# A nanobody at the surface of a PDZ domain

Our starting design is a nanobody that sets all three of its binding loops, the CDRs, against a PDZ domain-containing protein from Rhabditomorpha. The structures and binding effects we discuss are a computer model's presumably reasonable guesses, and none has been measured.

The target sequence: MERVTVRMARSDRRTPWGFGVTEAPDGAVLIVNVIGGSLADRAGLRNGDVVDKLEDLDNLDINAVDRLLVTAHEKIELIVTRFVLTGNGKKWQKLPRKP

The starting nanobody: DVQLVESGGGVVQPGGSLRLSCVASGYDILAFFVGWYRQAPGKEREKVAHIITEDRINYADSAKGRFTISRDESKNTVYLQMNSLRPEDTAAYYCRAFNRLTLQYYWGQGTLVTVSS

A model of the two together, with the target as the first chain:
């Protein structure tokens, strides 16, 4: 498990950041739908990251995160908690599918 | 299909302790946010404890100070340490896993805890 600081900037407010958020248990906010090649992807944001801070604010629920993202201008900074699978990290995505 | 296996339930006297274990069969437990729930006869299933991150652990009021949820990566296991057990803690205890990438929920079949003289 590691904490990651993610910073991204755009020169045109019409350019999307390239990620979404969703609610997880206990009101935690997860990063989802990171678009390959986007500002979010290039800045190092990853699906499954837990939002700890956005614009130096903590204790954010999904509504607060949404509001901050809508009102953001040219740059944002996130601090996320990322799970890194230890010793066997390559197995965490190994879901048996159709036989 | 993720299969959750709980263990550690049993019969114990008031004031006693039990440790419950939860393993996701064939998967790394770190892929999930894990919680413990319980259901006494005739009552609704209720949250006992959730572990989101090592710094984001939430307990029900009834569990605070007596129960501890923890994760051991080396054993691929999430635990619920239950101390100072009371008769009202008698219930079936269920592990729930939330896959943080697929957003799917999974339930175990439960382990029975009975606290009686």

Numbering runs sequentially along each chain, without an antibody scheme. The binder's F33, in CDR1, rests on a hydrophobic patch formed by the target's A24, L30, V50 and F83, and F98 and R100 of CDR3 share that patch. Beside it, the target's D26 takes a salt bridge from the binder's framework K47 and hydrogen bonds from H50 and N58 of CDR2. Each variant is made from the working design, the best so far, and compared with it.

## CDR3 and the hydrophobic patch

We begin with R to I at position 100. The arginine lies against the target's L30 and F83 and hydrogen-bonds to the F83 backbone. Predicted binding is sharply reduced, and the model cannot place the binder reliably. Isoleucine is hydrophobic, but it offers no side-chain hydrogen bond, and its branched shape may fit poorly here.

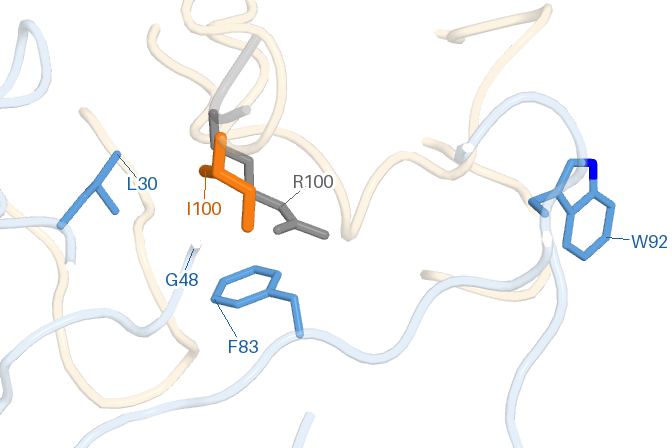
R to I at position 100 near target L30, G48, F83 and W92, with the old side chain gray, the new one orange and the target's residues blue. Dashes in these pictures mark polar contacts in a single prediction; only those that persist from model to model count as bonds in the text.

Next door we try L to V at position 101, where the leucine touches the target's N47 and W92. This is expected to hurt. Valine only grazes N47, probably because it is too short to span the same gap.

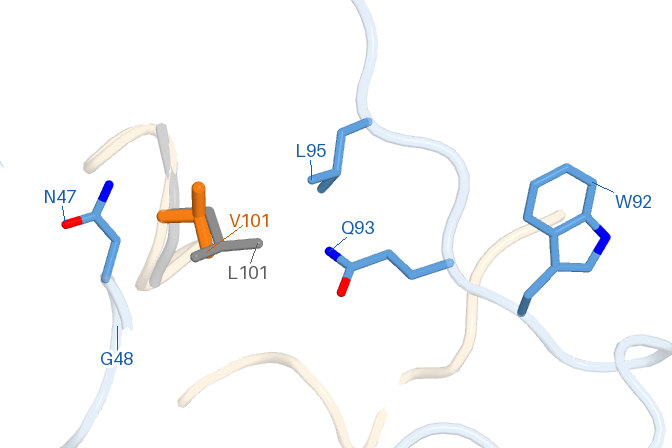
L to V at position 101, with target N47, G48 and W92.

Now take F to K at position 33, replacing the ring that covers the target's A24, L30, V50 and F83. Predicted binding is greatly reduced, and no trustworthy pose emerges. Losing a broad ring and putting a charge among nonpolar groups are both likely to be costly.

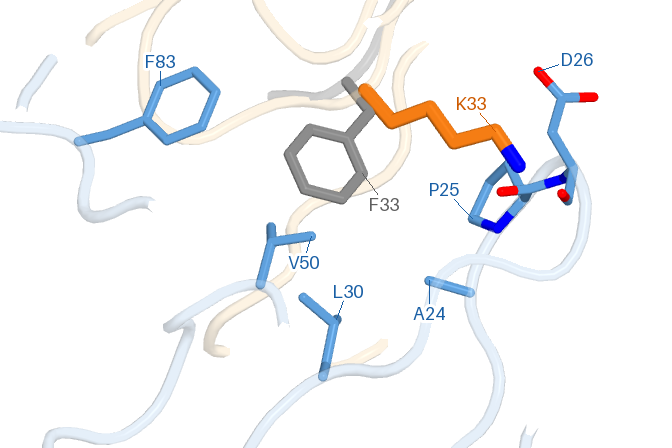
F to K at position 33, laid onto the earlier design's pose, with target A24, L30, V50 and F83.

With L to S at position 101, we again replace the leucine that meets the target's N47 and W92. Predicted binding is reduced. Serine merely brushes the target's L95 and P96, so this position seems to need more reach than serine or valine provides.

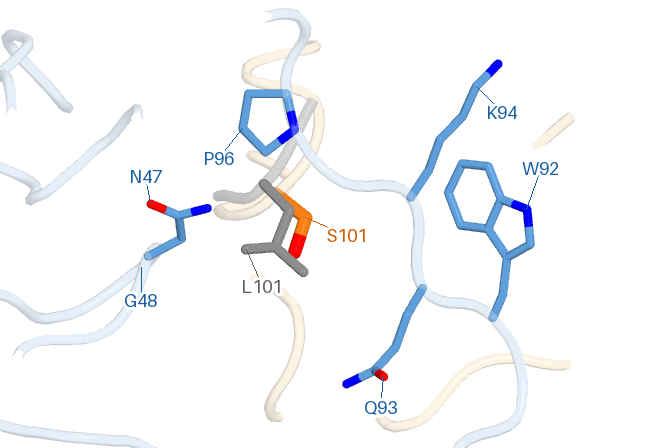
L to S at position 101, with target N47, W92 and P96.

## CDR2 and CDR3 along the target's strands

Consider N to G at position 58, in CDR2. The asparagine sits against the target's D26 and hydrogen-bonds to it. Predicted binding is improved, and this becomes the working design.

Glycine makes no lasting contact, but the whole binder shifts. Its R56 gains a salt bridge to the target's D52, its F33 reaches the target's A28, and its D28 meets F83. In exchange, the binder's H50 loses its hydrogen bond to D26, I52 leaves the target's P25, and L101 loosens from N47. The benefit presumably comes from this new seating.

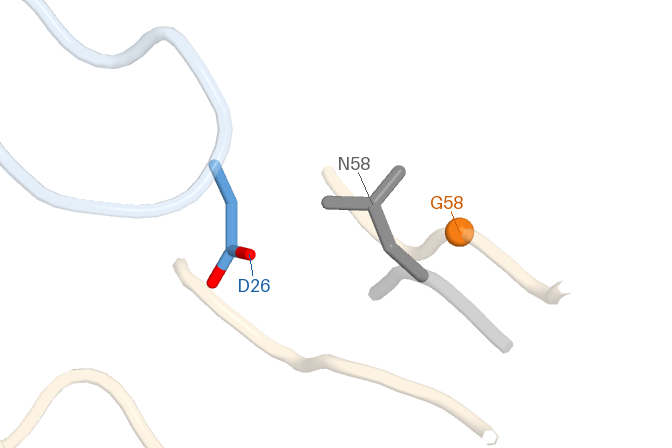
N to G at position 58, with target D26.

Next comes R to P at position 100. In the current pose, the arginine touches the target's F83 and hydrogen-bonds to the backbone of G48 and T81. The mutation is expected to help, and we carry it forward.

Proline nestles against the target's L30 and F83, and the pose moves again. The binder's F33 and I52 now meet F83, while its D28, L30 and A31 withdraw from that ring. A compact residue that restrains the loop may suit this spot. Nonpolar character alone seems insufficient given the isoleucine result, though that came from an earlier design.

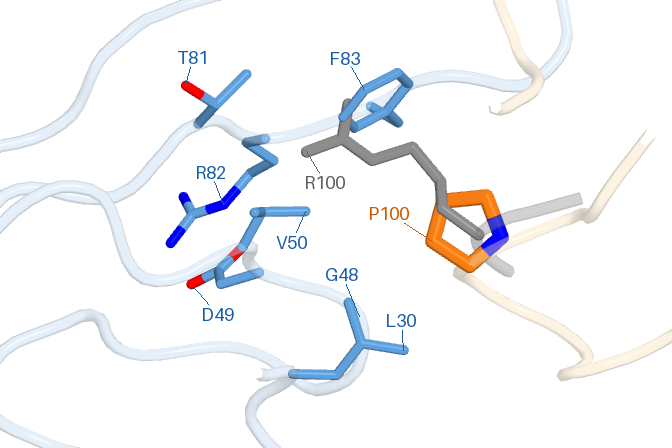
R to P at position 100, with target L30, G48, T81 and F83.

Back in CDR2, we make R to M at position 56. This arginine pairs with the target's D52 and hydrogen-bonds to the backbone of V51. Predicted binding is reduced by a wide margin. Methionine leans on V50 and D52 but can replace neither polar interaction. The binder's F33, I52 and F98 also lose contacts with the target's A28, D26 and A24, respectively, suggesting that the arginine steadies the wider interface.

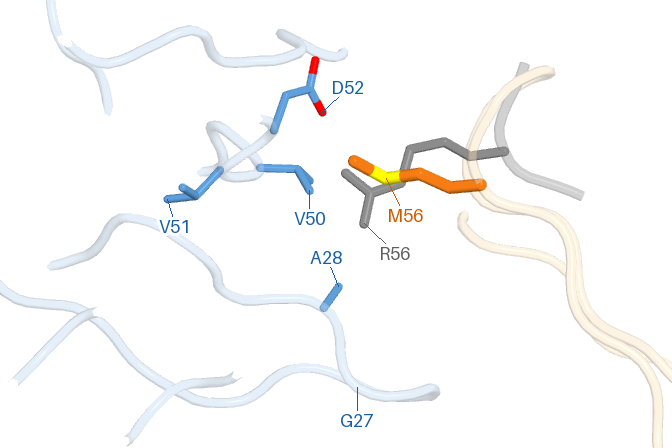
R to M at position 56, with target V50, V51 and D52.

## CDR1, CDR3 and the target's loops

In CDR1, D to K at position 28 reverses the charge of a residue resting against the target's T86. Predicted binding is essentially unchanged, and we keep the aspartate. Lysine touches the same threonine, so charge appears to matter little here.

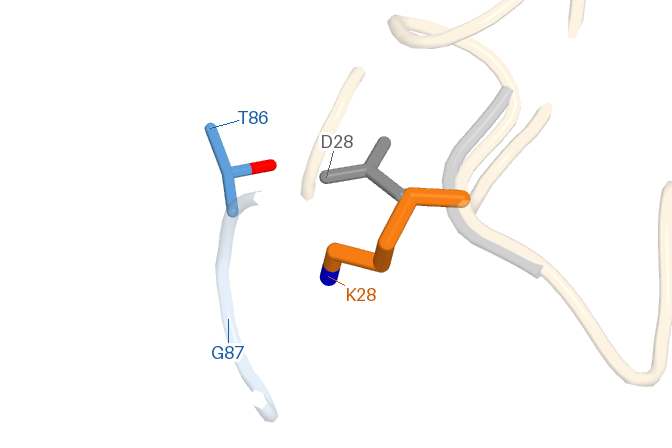
D to K at position 28, with target T86 and G87 and the old binder laid onto the new pose.

The next variant combines R to P at position 96 with L to Y at position 101, both in CDR3. The arginine contacts the target's P25 and forms a salt bridge with D26, while the leucine now only skims N47, G48, F83 and L85. Together they are expected to hurt badly, and the model finds no dependable pose. Proline removes the salt bridge and may distort the base of the loop, while tyrosine may crowd its neighbours. We cannot separate their effects.

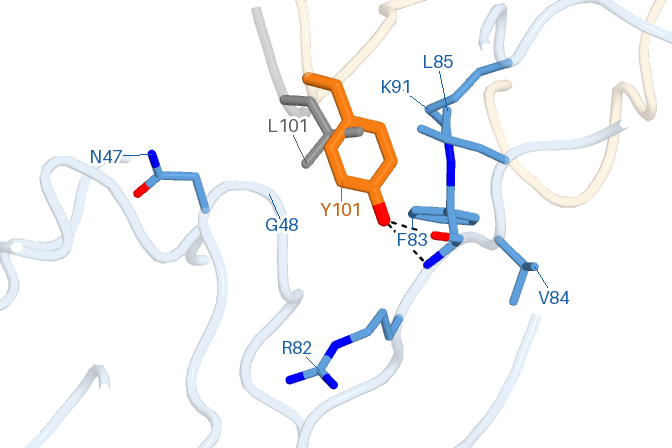
L to Y at position 101, with target N47, G48, F83 and L85.

Another pair is G to Y at position 26 and D to S at position 28, in CDR1. The glycine lies just within reach of the target's W92, and the aspartate is against T86. Predicted binding is improved, and both mutations enter the working design.

Tyrosine lightly touches the target's T86, G87, N88 and W92. The serine's backbone hydrogen-bonds to the backbone of T86, and the binder's F32 gains contact with L85. CDR1 seems to lie better along this target loop, though neither mutation can take the credit alone.

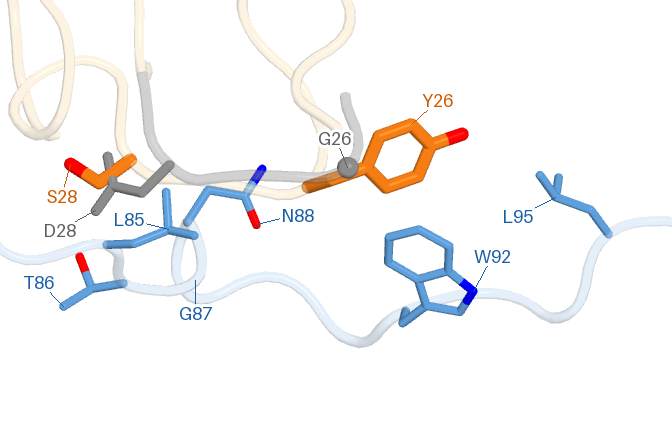
G to Y at position 26 and D to S at position 28, with target L85, T86, N88 and W92.

## Around the target's D26 and F83

We turn to H to N at position 50, where the CDR2 histidine lies against the target's D26. Predicted binding is strongly reduced. Yet asparagine keeps that contact and adds a hydrogen bond, and the binder's F33 gains contact with the target's L30. The contacts do not explain this result.

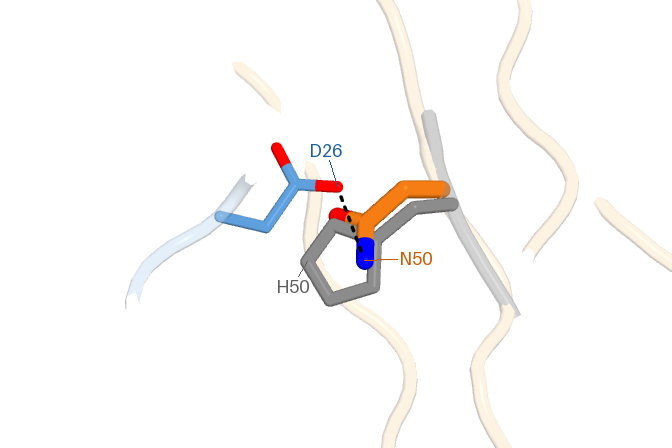
H to N at position 50, with target D26.

What about F to I at position 33? The ring now spans the target's A28, V50 and F83. This mutation is expected to hurt considerably. Of those three, isoleucine reaches only F83. The binder's P100 picks up the target's G48, but its I52 loses D26 and its Y105 loses P25. Taken with lysine, this suggests that the site needs the breadth of the ring as well as its hydrophobicity.

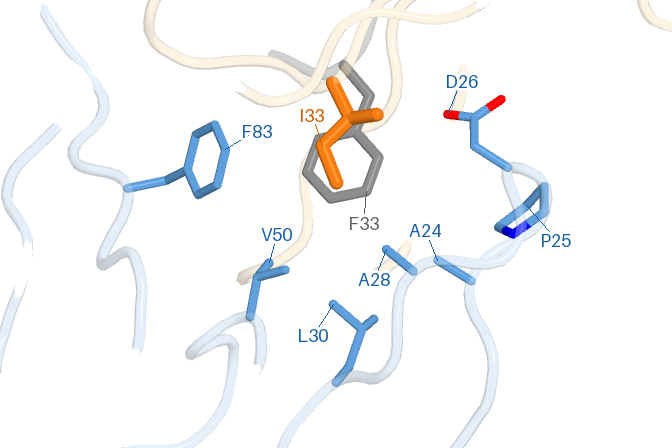
F to I at position 33, with target A28, V50 and F83.

With P to K at position 100, we replace the proline seated on the target's L30 and F83. Predicted binding is much reduced. Lysine keeps only L30, and the pose shifts. The binder's S28 and L30 move onto F83 and its F33 reaches A24, but its Y27 and A31 leave L85, and the backbone bond to T86 disappears. Proline probably supports a seating that this flexible, charged chain cannot maintain.

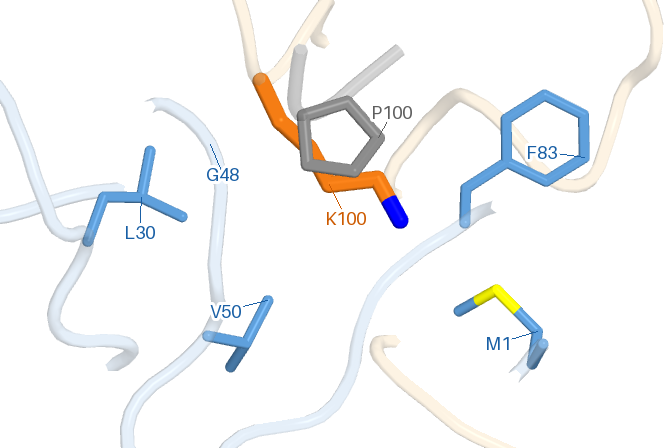
P to K at position 100, with target L30 and F83.

## The edges of the interface

Now we try S to P at position 28, whose backbone is hydrogen-bonded to the target's T86. Predicted binding is about the same, so serine stays. Proline gives up that bond and settles against the target's L85 and W92. The binder's N76 also reaches W92, while its F32 leaves L85. The gains and losses plausibly cancel.

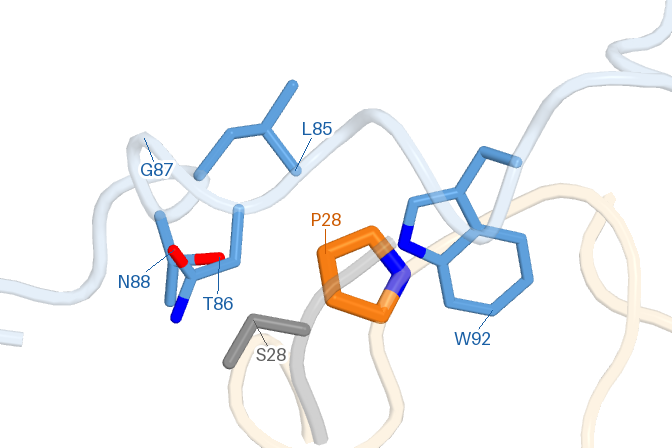
S to P at position 28, with target L85, T86 and W92.

Across the interface, R to V at position 56 replaces the arginine that holds the target's D52 and the V51 backbone. This is expected to hurt severely, and the binder has no reliable placement. Valine, like methionine, lacks the charge and hydrogen-bond donors that this site appears to need.

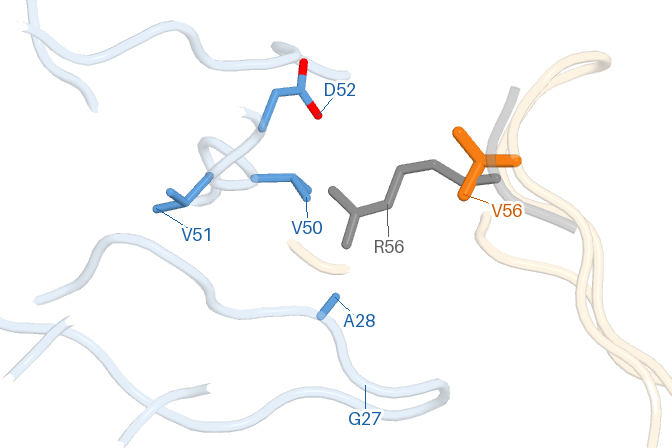
R to V at position 56, laid onto the earlier design's pose, with target V50, V51 and D52.

For Y to I at position 26, the outgoing tyrosine has only glancing contacts with the target's T86, G87, N88 and W92. Predicted binding is effectively unchanged, and tyrosine is retained. Isoleucine rests on W92 and makes a backbone hydrogen bond with the backbone of N88, while the binder's F32 loses L85. This edge apparently accepts more than one arrangement.

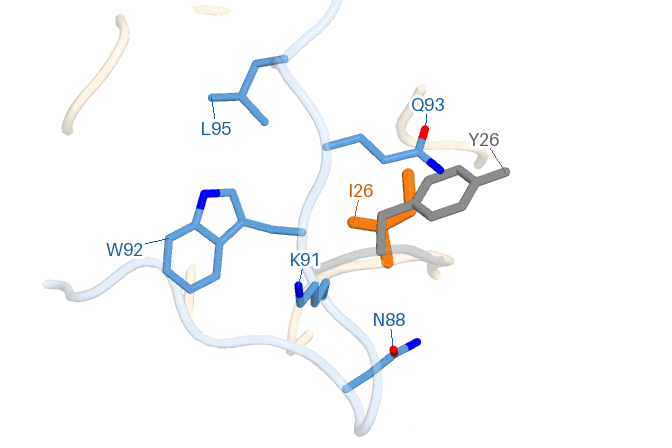
Y to I at position 26, with target N88 and W92.

## Paired mutations across the loops

We combine H to N at position 50 with P to K at position 100. The histidine contacts the target's D26, and the proline its L30 and F83. Predicted binding is heavily reduced, with no credible pose. Each mutation is unfavorable alone, and there is no sign that either compensates for the other.

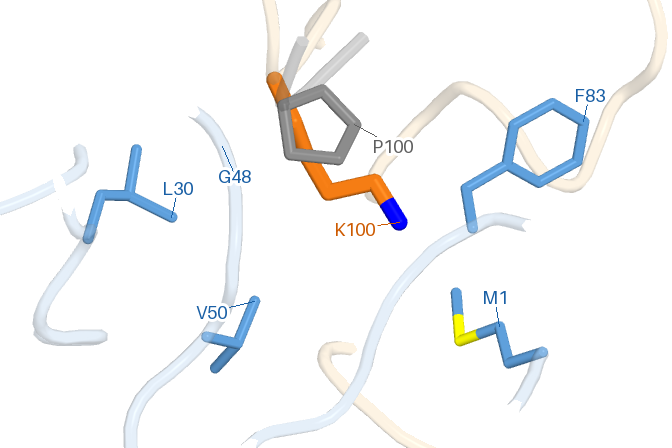
P to K at position 100, with target L30, V50 and F83.

Then we pair Y to G at position 26 with H to N at position 50. The tyrosine skims the target's T86 to N88 and W92, and the histidine adjoins its D26. The pair is expected to hurt a great deal. Glycine just grazes the target's G89, while asparagine stays against D26. The binder's F33 gains the target's A24 and L30, but its S28 loses the bond to T86 and its I52 leaves D26. Since the asparagine is so costly alone, we cannot judge the glycine's share.

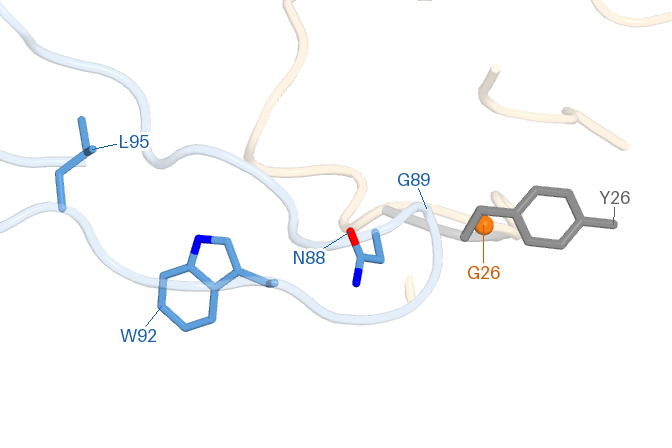
Y to G at position 26, with target N88, G89 and W92.

## What this target asks of a binder

The best design carries G to Y at position 26, D to S at position 28, N to G at position 58 and R to P at position 100. Its predicted binding is greatly improved over the start, and its interface is modelled with confidence.

Its sequence: DVQLVESGGGVVQPGGSLRLSCVASYYSILAFFVGWYRQAPGKEREKVAHIITEDRIGYADSAKGRFTISRDESKNTVYLQMNSLRPEDTAAYYCRAFNPLTLQYYWGQGTLVTVSS

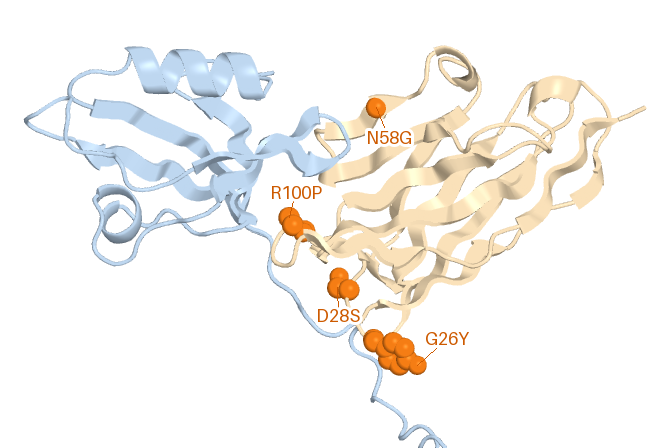
The whole final complex, with the target pale blue, the binder pale orange and the side chains that differ from the start as orange spheres.

The predictions favor close nonpolar cover over the target's A24, A28, L30, V50 and F83. The binder supplies it with a broad aromatic ring at position 33 and a compact proline at 100, supported by I52 and F98.

On either side, they favor positive partners for the target's acidic residues. The binder's R56 holds D52 and the neighbouring backbone, while its K47 and R96 pair with D26, although those two are never changed alone. Near D26, histidine is preferred to asparagine at binder position 50 and glycine to asparagine at 58, so an extra hydrogen bond is no guarantee of better predicted binding.

Along the target's L85 loop, the favored design lays down Y27, A31, F32 and the backbone of S28, with room for different side chains at binder positions 26 and 28. The predictions argue against lysine or isoleucine at 33 and 100, nonpolar replacements for the arginine at 56 and, at least in the starting pose, shortening the leucine at 101.